The target is a DNA-binding MarR family transcriptional regulator from Burkholderiales.

Target sequence: MNPARSHDYEAGPARPDEERGPATANLKQLLLARNDWFAREIMNSVRLSSDFAFLTPAQSRLLALMAGKPMSMAELARRLAISRQAVHKTVAELARRGILELRDDPERGNSKLVFYTEAGRELNRAGARMIERVEERIAGQIGRKGLAQLKQLLSSDWD

Starting binder sequence: SLSEYFSDELDKKLAEKGLTVEEADGEQLKDVHKELAEEAVAAGESPKNIIEALRDMFVKKSGGDLVIAFALMGALKEVFSEEEIEAVFR

The predicted pose of the binder on its target:
Amino acid sequence: MNPARSHDYEAGPARPDEERGPATANLKQLLLARNDWFAREIMNSVRLSSDFAFLTPAQSRLLALMAGKPMSMAELARRLAISRQAVHKTVAELARRGILELRDDPERGNSKLVFYTEAGRELNRAGARMIERVEERIAGQIGRKGLAQLKQLLSSDWD
Amino acid sequence: SLSEYFSDELDKKLAEKGLTVEEADGEQLKDVHKELAEEAVAAGESPKNIIEALRDMFVKKSGGDLVIAFALMGALKEVFSEEEIEAVFR
Repeated sequence: MNPARSHDYEAGPARPDEERGPATANLKQLLLARNDWFAREIMNSVRLSSDFAFLTPAQSRLLALMAGKPMSMAELARRLAISRQAVHKTVAELARRGILELRDDPERGNSKLVFYTEAGRELNRAGARMIERVEERIAGQIGRKGLAQLKQLLSSDWD
Repeated sequence: SLSEYFSDELDKKLAEKGLTVEEADGEQLKDVHKELAEEAVAAGESPKNIIEALRDMFVKKSGGDLVIAFALMGALKEVFSEEEIEAVFR
């Protein structure tokens, strides 16, 4: 099979499916395989990094979704696919730790926006650096332009 | 497989504490991963097999969650040598 048409594309050190020959993996298979690869590389990045042991996975997922940007409780609930009560609980826990804060939305009088505190921004930067180390591995294989193009395509609206 | 066994045992150990993976903090998660690794060592599994199986469980079960990654890596560092860990990770 002819791999992707990117002229910067290089095969990684080994692919789990190489025994099947040139069969073209569909996009679902590619995304799953690359997510698995990324998750494995996160273990290496974490091995070299400082501790995040004070968080729960629920807290971590909420912070990652925000990606440093303010969001409403309703938007968080929709994108996390959980109840507003669950979002409120997680946000309250993070607020007690000084990572997040709630402010009234001046544009919507009965709505609240969730913001990072300075401590929260520092935590977000630390998490981002760990992810960036994995991305540097990708850029080493497909080039920085290839990585940027890949992220652009994945970021497009498919709805 | 050893990875599937660890996944089932992780859920069982957390449930015994009244927890799910989502609600456990990183210290609780580390303790349970350490228990799994230590039990496997006692059962005669090789370090390489244990570390690979826990990594594989992490990939499938967590999808790359940083808190779970830290918990697992912390557990591995308490049970195995740096050389044993590096032999599995690049």

All structures and binding outcomes described here are computed predictions, with no measurements behind them.

## Mutant 1

The first mutant, E23A+V59M+R90N, is predicted to bind far more weakly than the starting design, which remains the lead. In the binder's third helix, V59 rests against target D36, A39 and R40, whereas the longer methionine only grazes them. At the binder's C terminus, N90 gives up a salt bridge to target E41 and backbone hydrogen bonds to N44 and R47. Either loss could matter, while binder position 23 is marginal throughout.

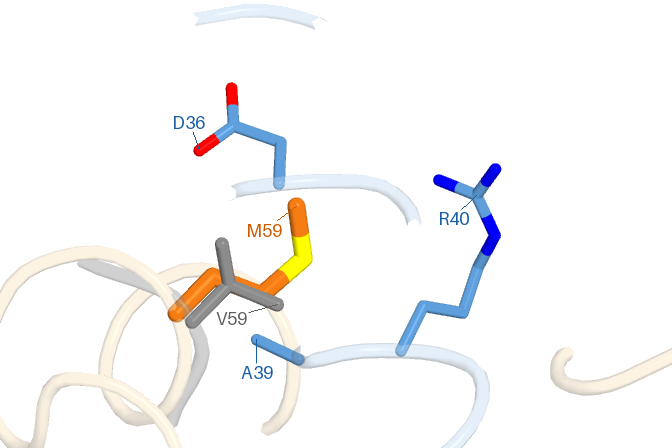
V59M beside target D36, A39 and R40, with the old side chain in gray, the new in orange and target residues in blue. Here and below, any dashes link polar atoms that lie close in one sampled model; the text counts only contacts that most of the models share.

## Mutant 2

Predicted affinity rises with V21L+D25T, which becomes the current lead. Both swaps lie in a binder loop and make only light contact: position 21 with target P57, and position 25 with A53, L55, T56 and now F54. Nearby, binder E27 gains a main-chain hydrogen bond to target A53. The loop may therefore sit better along the target's backbone, although neither swap can be credited alone.

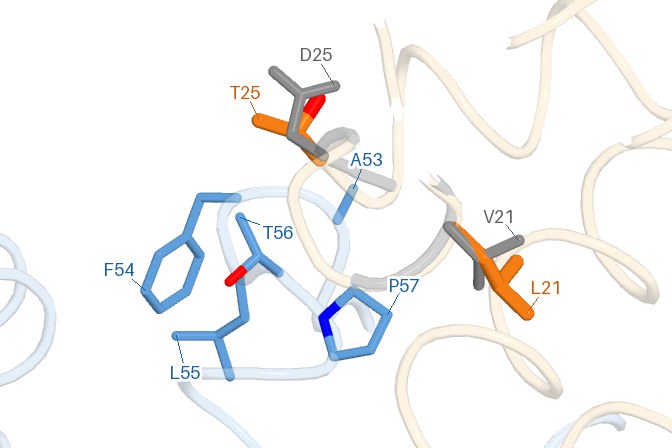
D25T and V21L alongside target A53 through P57.

## Mutant 3

H33F+D65N+I68V leaves predicted affinity about the same and is not kept. In the loop before the binder's fourth helix, N65 offers an amide donor that aspartate lacks, and it bonds to the backbone of target P57. Binder V68 preserves the isoleucine's contact with that proline, and position 33 has no lasting target partner. The added bond brings no net benefit in this combination.

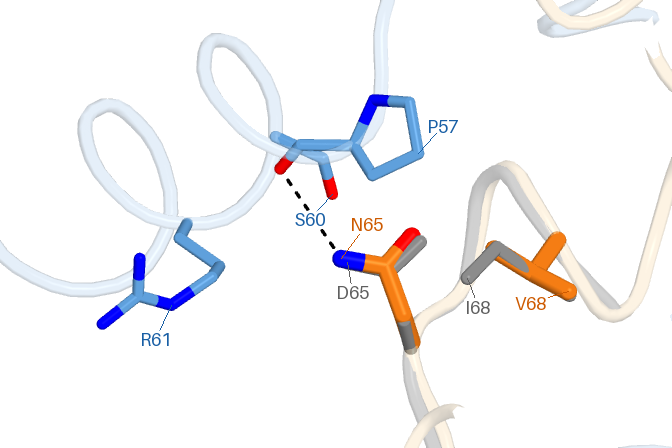
D65N and I68V near target P57, S60 and R61.

## Mutant 4

With E22W+R90H, predicted binding is essentially unchanged, and the current lead stands. Binder loop residue E22 forms a salt bridge with target R61 and two hydrogen bonds to the A58 backbone. Tryptophan retains the main-chain bond and lies against R61, perhaps compensating for the lost charge pair. Binder H90 removes a positive charge from near target R137 but only brushes N44.

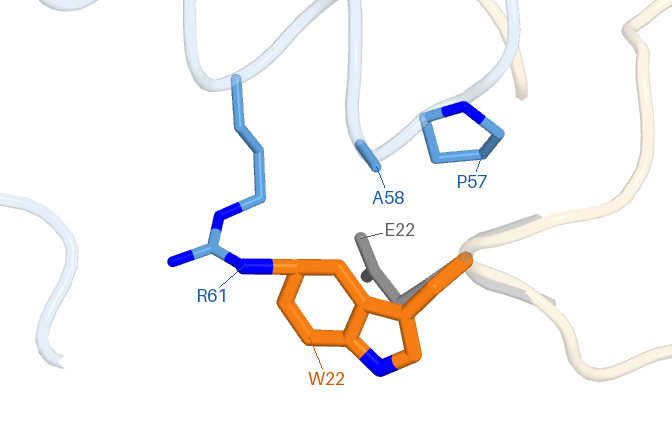
E22W with target P57, A58 and R61.

## Mutant 5

H33F+R55L+D65N is neither a better nor a poorer predicted binder, and it is set aside. In the binder's third helix, leucine at 55 keeps the arginine's contact with target R40 and adds M43. Binder N65 again bonds to target P57, and F33 has no steady partner. Binder L66 loses its contact with target I42, which may offset these additions.

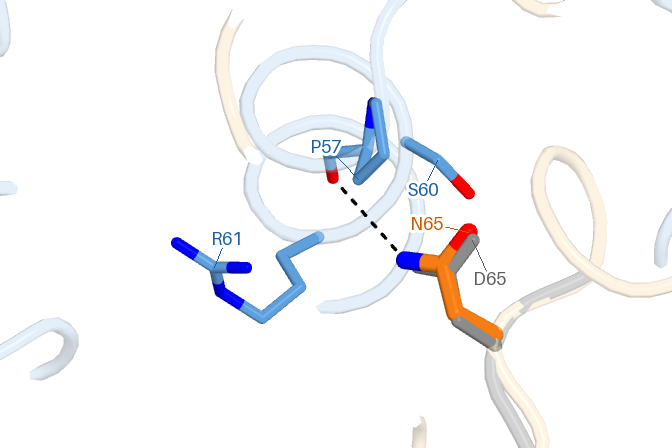
D65N beside target P57, S60 and R61.

## Mutant 6

The combination E22A+E27R+I68F is predicted to diminish binding. Binder A22 keeps the main-chain bond to target A58 but, unlike tryptophan, offers R61 nothing in place of the salt bridge. Binder F68 loses contact with target P57, suggesting that an aromatic ring fits less well there than isoleucine or valine. Added contact between binder R27 and target A53 apparently does not compensate.

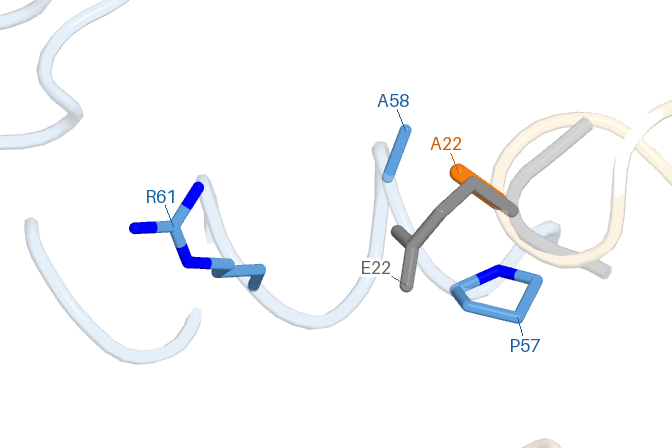
E22A with target P57, A58 and R61.

## Mutant 7

Predicted affinity holds level with P47N+L66F+F70V, so the current lead is retained. In the binder's fourth helix, F66 adds target I131 to the leucine's partners, I42, G127 and M130. The smaller V70 keeps target F52 and exchanges S50 and D51 for V46. Binder position 47 stays out of steady contact. This largely nonpolar surface seems to tolerate a redistribution of hydrophobic bulk.

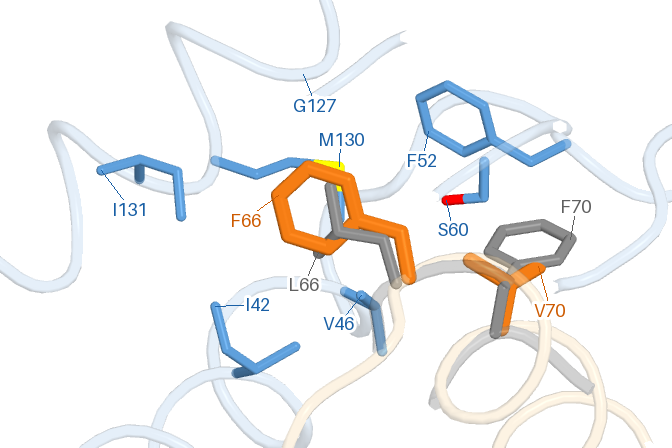
L66F and F70V among target I42, V46, F52, G127, M130 and I131.

## Mutant 8

A24I+I68R is a poorer predicted binder than the current lead. Binder loop position 24 skims target L55, T56 and P57 with either side chain. R68 still reaches target P57, but binder L29 and D65 lose it, and E22 loses one hydrogen bond to target A58. A long, charged arginine may disturb the cluster around the proline, though the bulkier I24 could also be responsible.

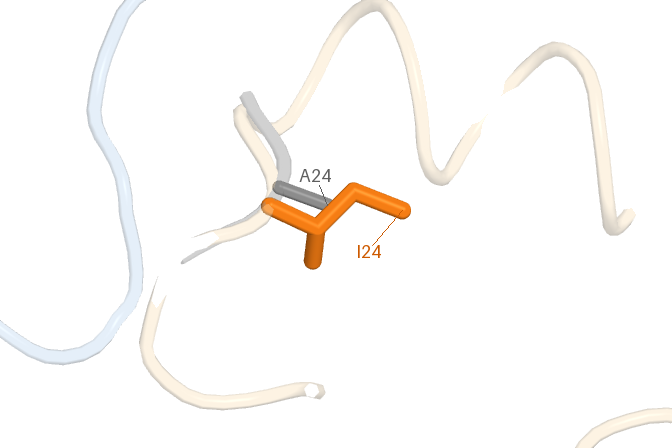
A24I, with no target residue close enough to be drawn.

## Mutant 9

Predicted affinity falls with T25I+L29I. Binder I25 settles against target F54, replacing the threonine's light contacts along A53 to T56. In the binder's second helix, I29 meets target P57 as leucine does, and elsewhere R90 gains a backbone hydrogen bond to target N44. These contacts do not explain the decline.

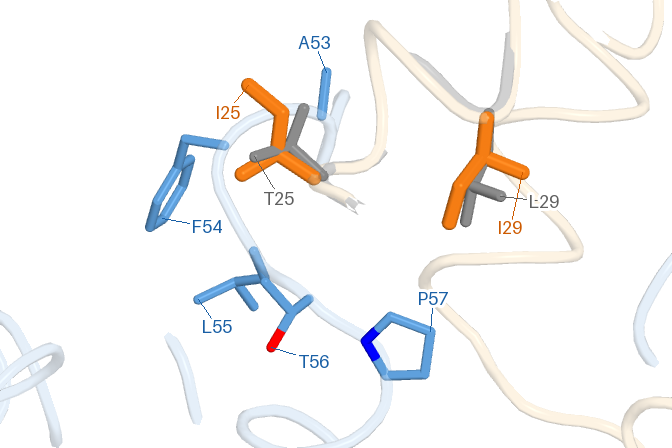
T25I and L29I alongside target A53 through P57.

## Mutant 10

G26Y+E27W+V67W is predicted to diminish binding sharply. In the current lead, G26 and E27 begin the second helix and form main-chain hydrogen bonds with target A53, and G26 also with target L55. Both aromatic replacements lose these bonds and lean on target F54. In the binder's fourth helix, W67 gains target F52 and a hydrogen bond to S60 but leaves T56 and P57. The combined bulk plausibly holds the two backbones apart.

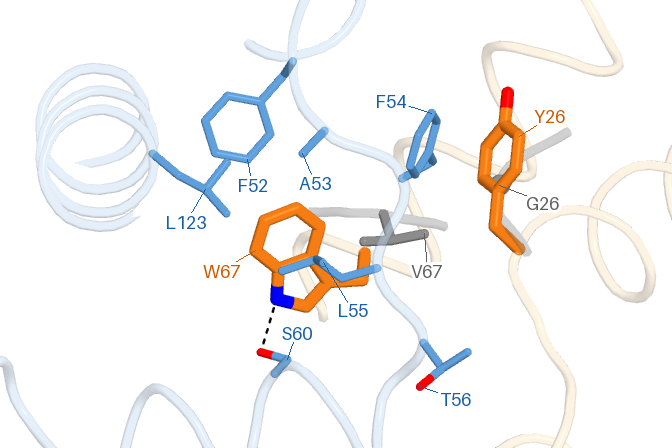
V67W and G26Y near target F52 through T56, S60 and L123.

## Mutant 11

F58Y+D65N+E86K is predicted to bind more tightly and takes over as the current lead. Y58, in the binder's third helix, keeps its ring against target A39 and M43, while N65 bonds to the target's P57 backbone. In the fifth helix, K86 forfeits a salt bridge to target R47, but binder R90 regains one to target E41. Since D65N also appears in two neutral mutants, the gain probably involves at least one of the other swaps.

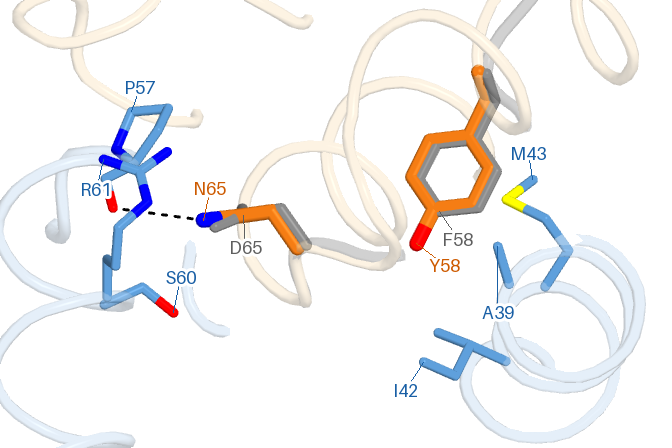
F58Y and D65N with target A39, I42, M43, P57, S60 and R61.

## Mutant 12

The swaps E27D+R55L+S81T are predicted to boost binding and are carried forward. Binder D27 keeps its main-chain bond to target A53 and now also nestles against that residue. Leucine at binder position 55 replaces a likely repulsion from target R40 with nonpolar contact to R40 and M43. Binder T81 has no steady partner. Here binder L66 gains target I42 instead of losing it as in mutant 5, so the value of R55L may depend on context.

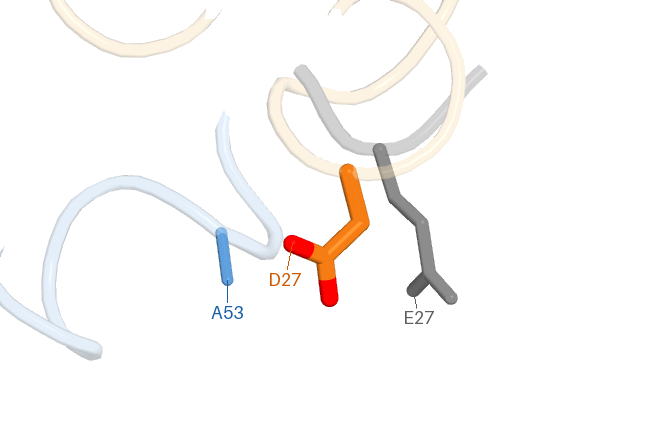
E27D beside target A53.

## Mutant 13

L21Q+E22D+R90K is a much poorer predicted binder. Binder D22, one methylene shorter than glutamate, keeps the salt bridge to target R61 but loses the backbone hydrogen bonds to T56 and A58. Binder T25 also loses target F54, so the loop may have slipped out of register. Binder Q21 and K90 make only glancing contacts, although their share in the decline cannot be separated.

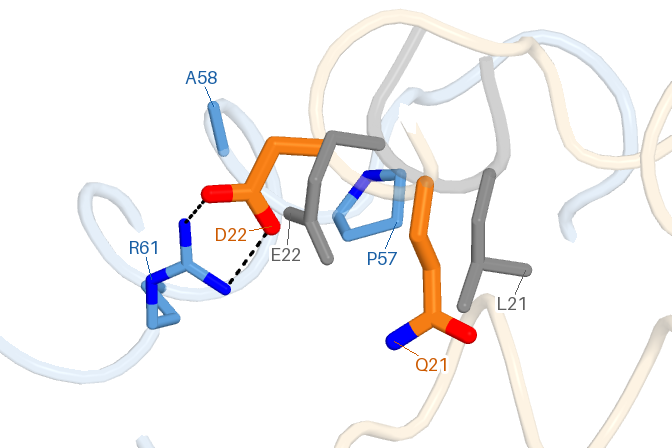
E22D and L21Q near target P57, A58 and R61.

## Mutant 14

L55T+V88F makes no clear difference to predicted affinity and is not adopted. The smaller, more polar binder T55 loses target M43 and scarcely reaches R40, while F88 in the fifth helix finds no stable partner. A new hydrogen bond from binder Y58 to the target's A39 backbone may balance the lost packing.

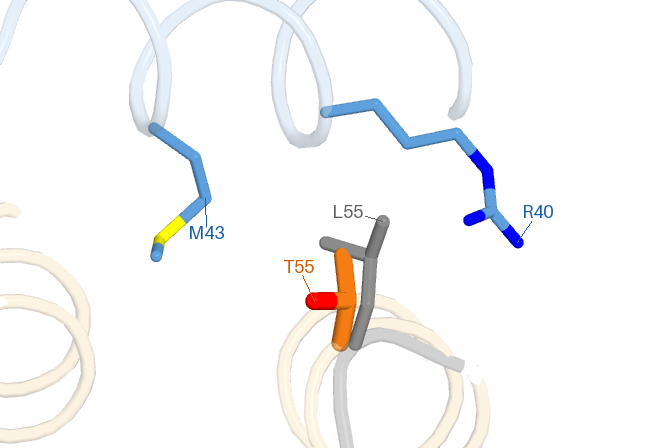
L55T with target R40 and M43.

## Mutant 15

V67T+V88A is predicted to bind about as tightly as the current lead, which stays. Threonine has nearly the shape of valine, so binder T67 remains against target T56 and P57, trading contact with target L55 for hydrogen bonds to S60 and the T56 backbone. Binder A88 makes no lasting contact. The new bonds may merely repay the cost of burying a hydroxyl.

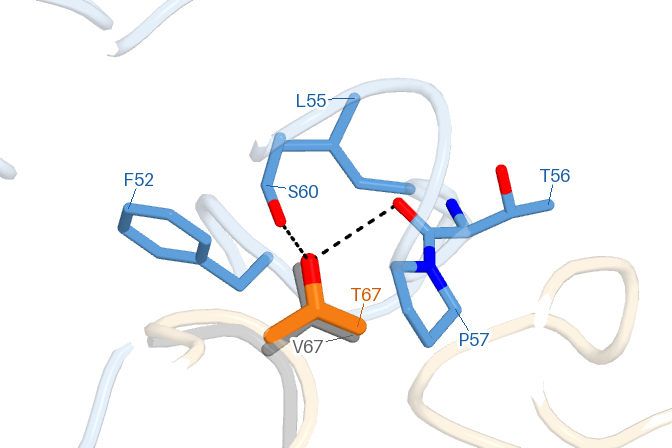
V67T among target F52, L55, T56, P57 and S60.

## Mutant 16

With A24V+F70L, predicted affinity stays level and the current lead is unchanged. Binder L70 keeps target L48 and F52, exchanging A53 for V46 and M130, while V24 remains peripheral. As mutant 7 also suggests, binder position 70 does not seem to require an aromatic ring.

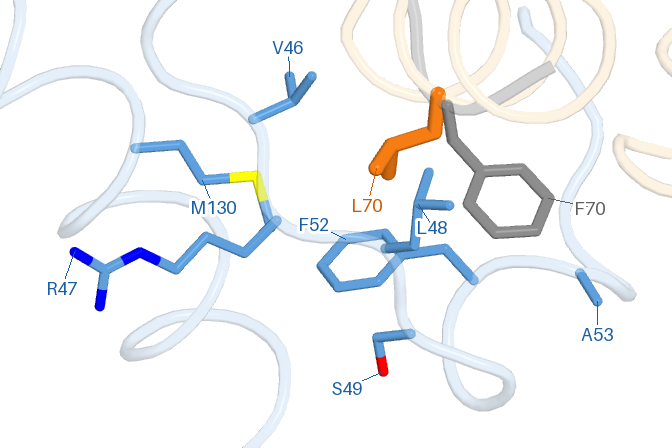
F70L among target V46 through S49, F52, A53 and M130.

## What the predictions favor

The best design is mutant 12, which carries V21L+D25T+E27D+R55L+F58Y+D65N+S81T+E86K relative to the start. It is predicted to bind far more tightly than the starting design, and its interface is modelled with confidence.

Final binder sequence: SLSEYFSDELDKKLAEKGLTLEEATGDQLKDVHKELAEEAVAAGESPKNIIEALLDMYVKKSGGNLVIAFALMGALKEVFTEEEIKAVFR

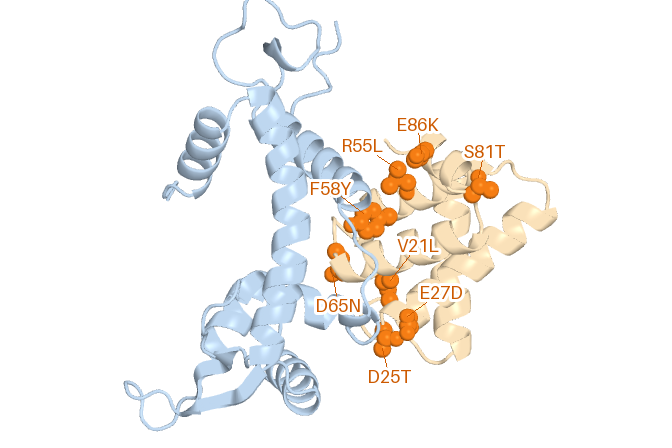
The final complex, with the target in pale blue, the binder in pale orange and side chains that differ from the start as orange spheres.

The predictions favor a binder whose backbone closely follows target A53 to A58, hydrogen bonded through binder positions 22, 26 and 27. This suggests keeping glycine at 26, aspartate or glutamate at 27, and threonine at 25. Position 22 appears to need both its backbone bond and contact with target R61, as glutamate and tryptophan provide. Around target P57, the favored binder residues are L29, N65, valine or threonine at 67, and isoleucine or valine at 68.

The other main surface, around target A39, I42, M43 and F52, takes mostly hydrophobic side chains: leucine at binder 55, an aromatic ring at 58, valine at 59, and nonpolar residues of varied size at 66 and 70, supported by the untested L72, M73 and F89. Because every mutant combines swaps, the warnings are inferences. The predictions argue against large aromatics at binder 26, 27 and 67, arginine or phenylalanine at 68, methionine at 59, and a shortened side chain at 22.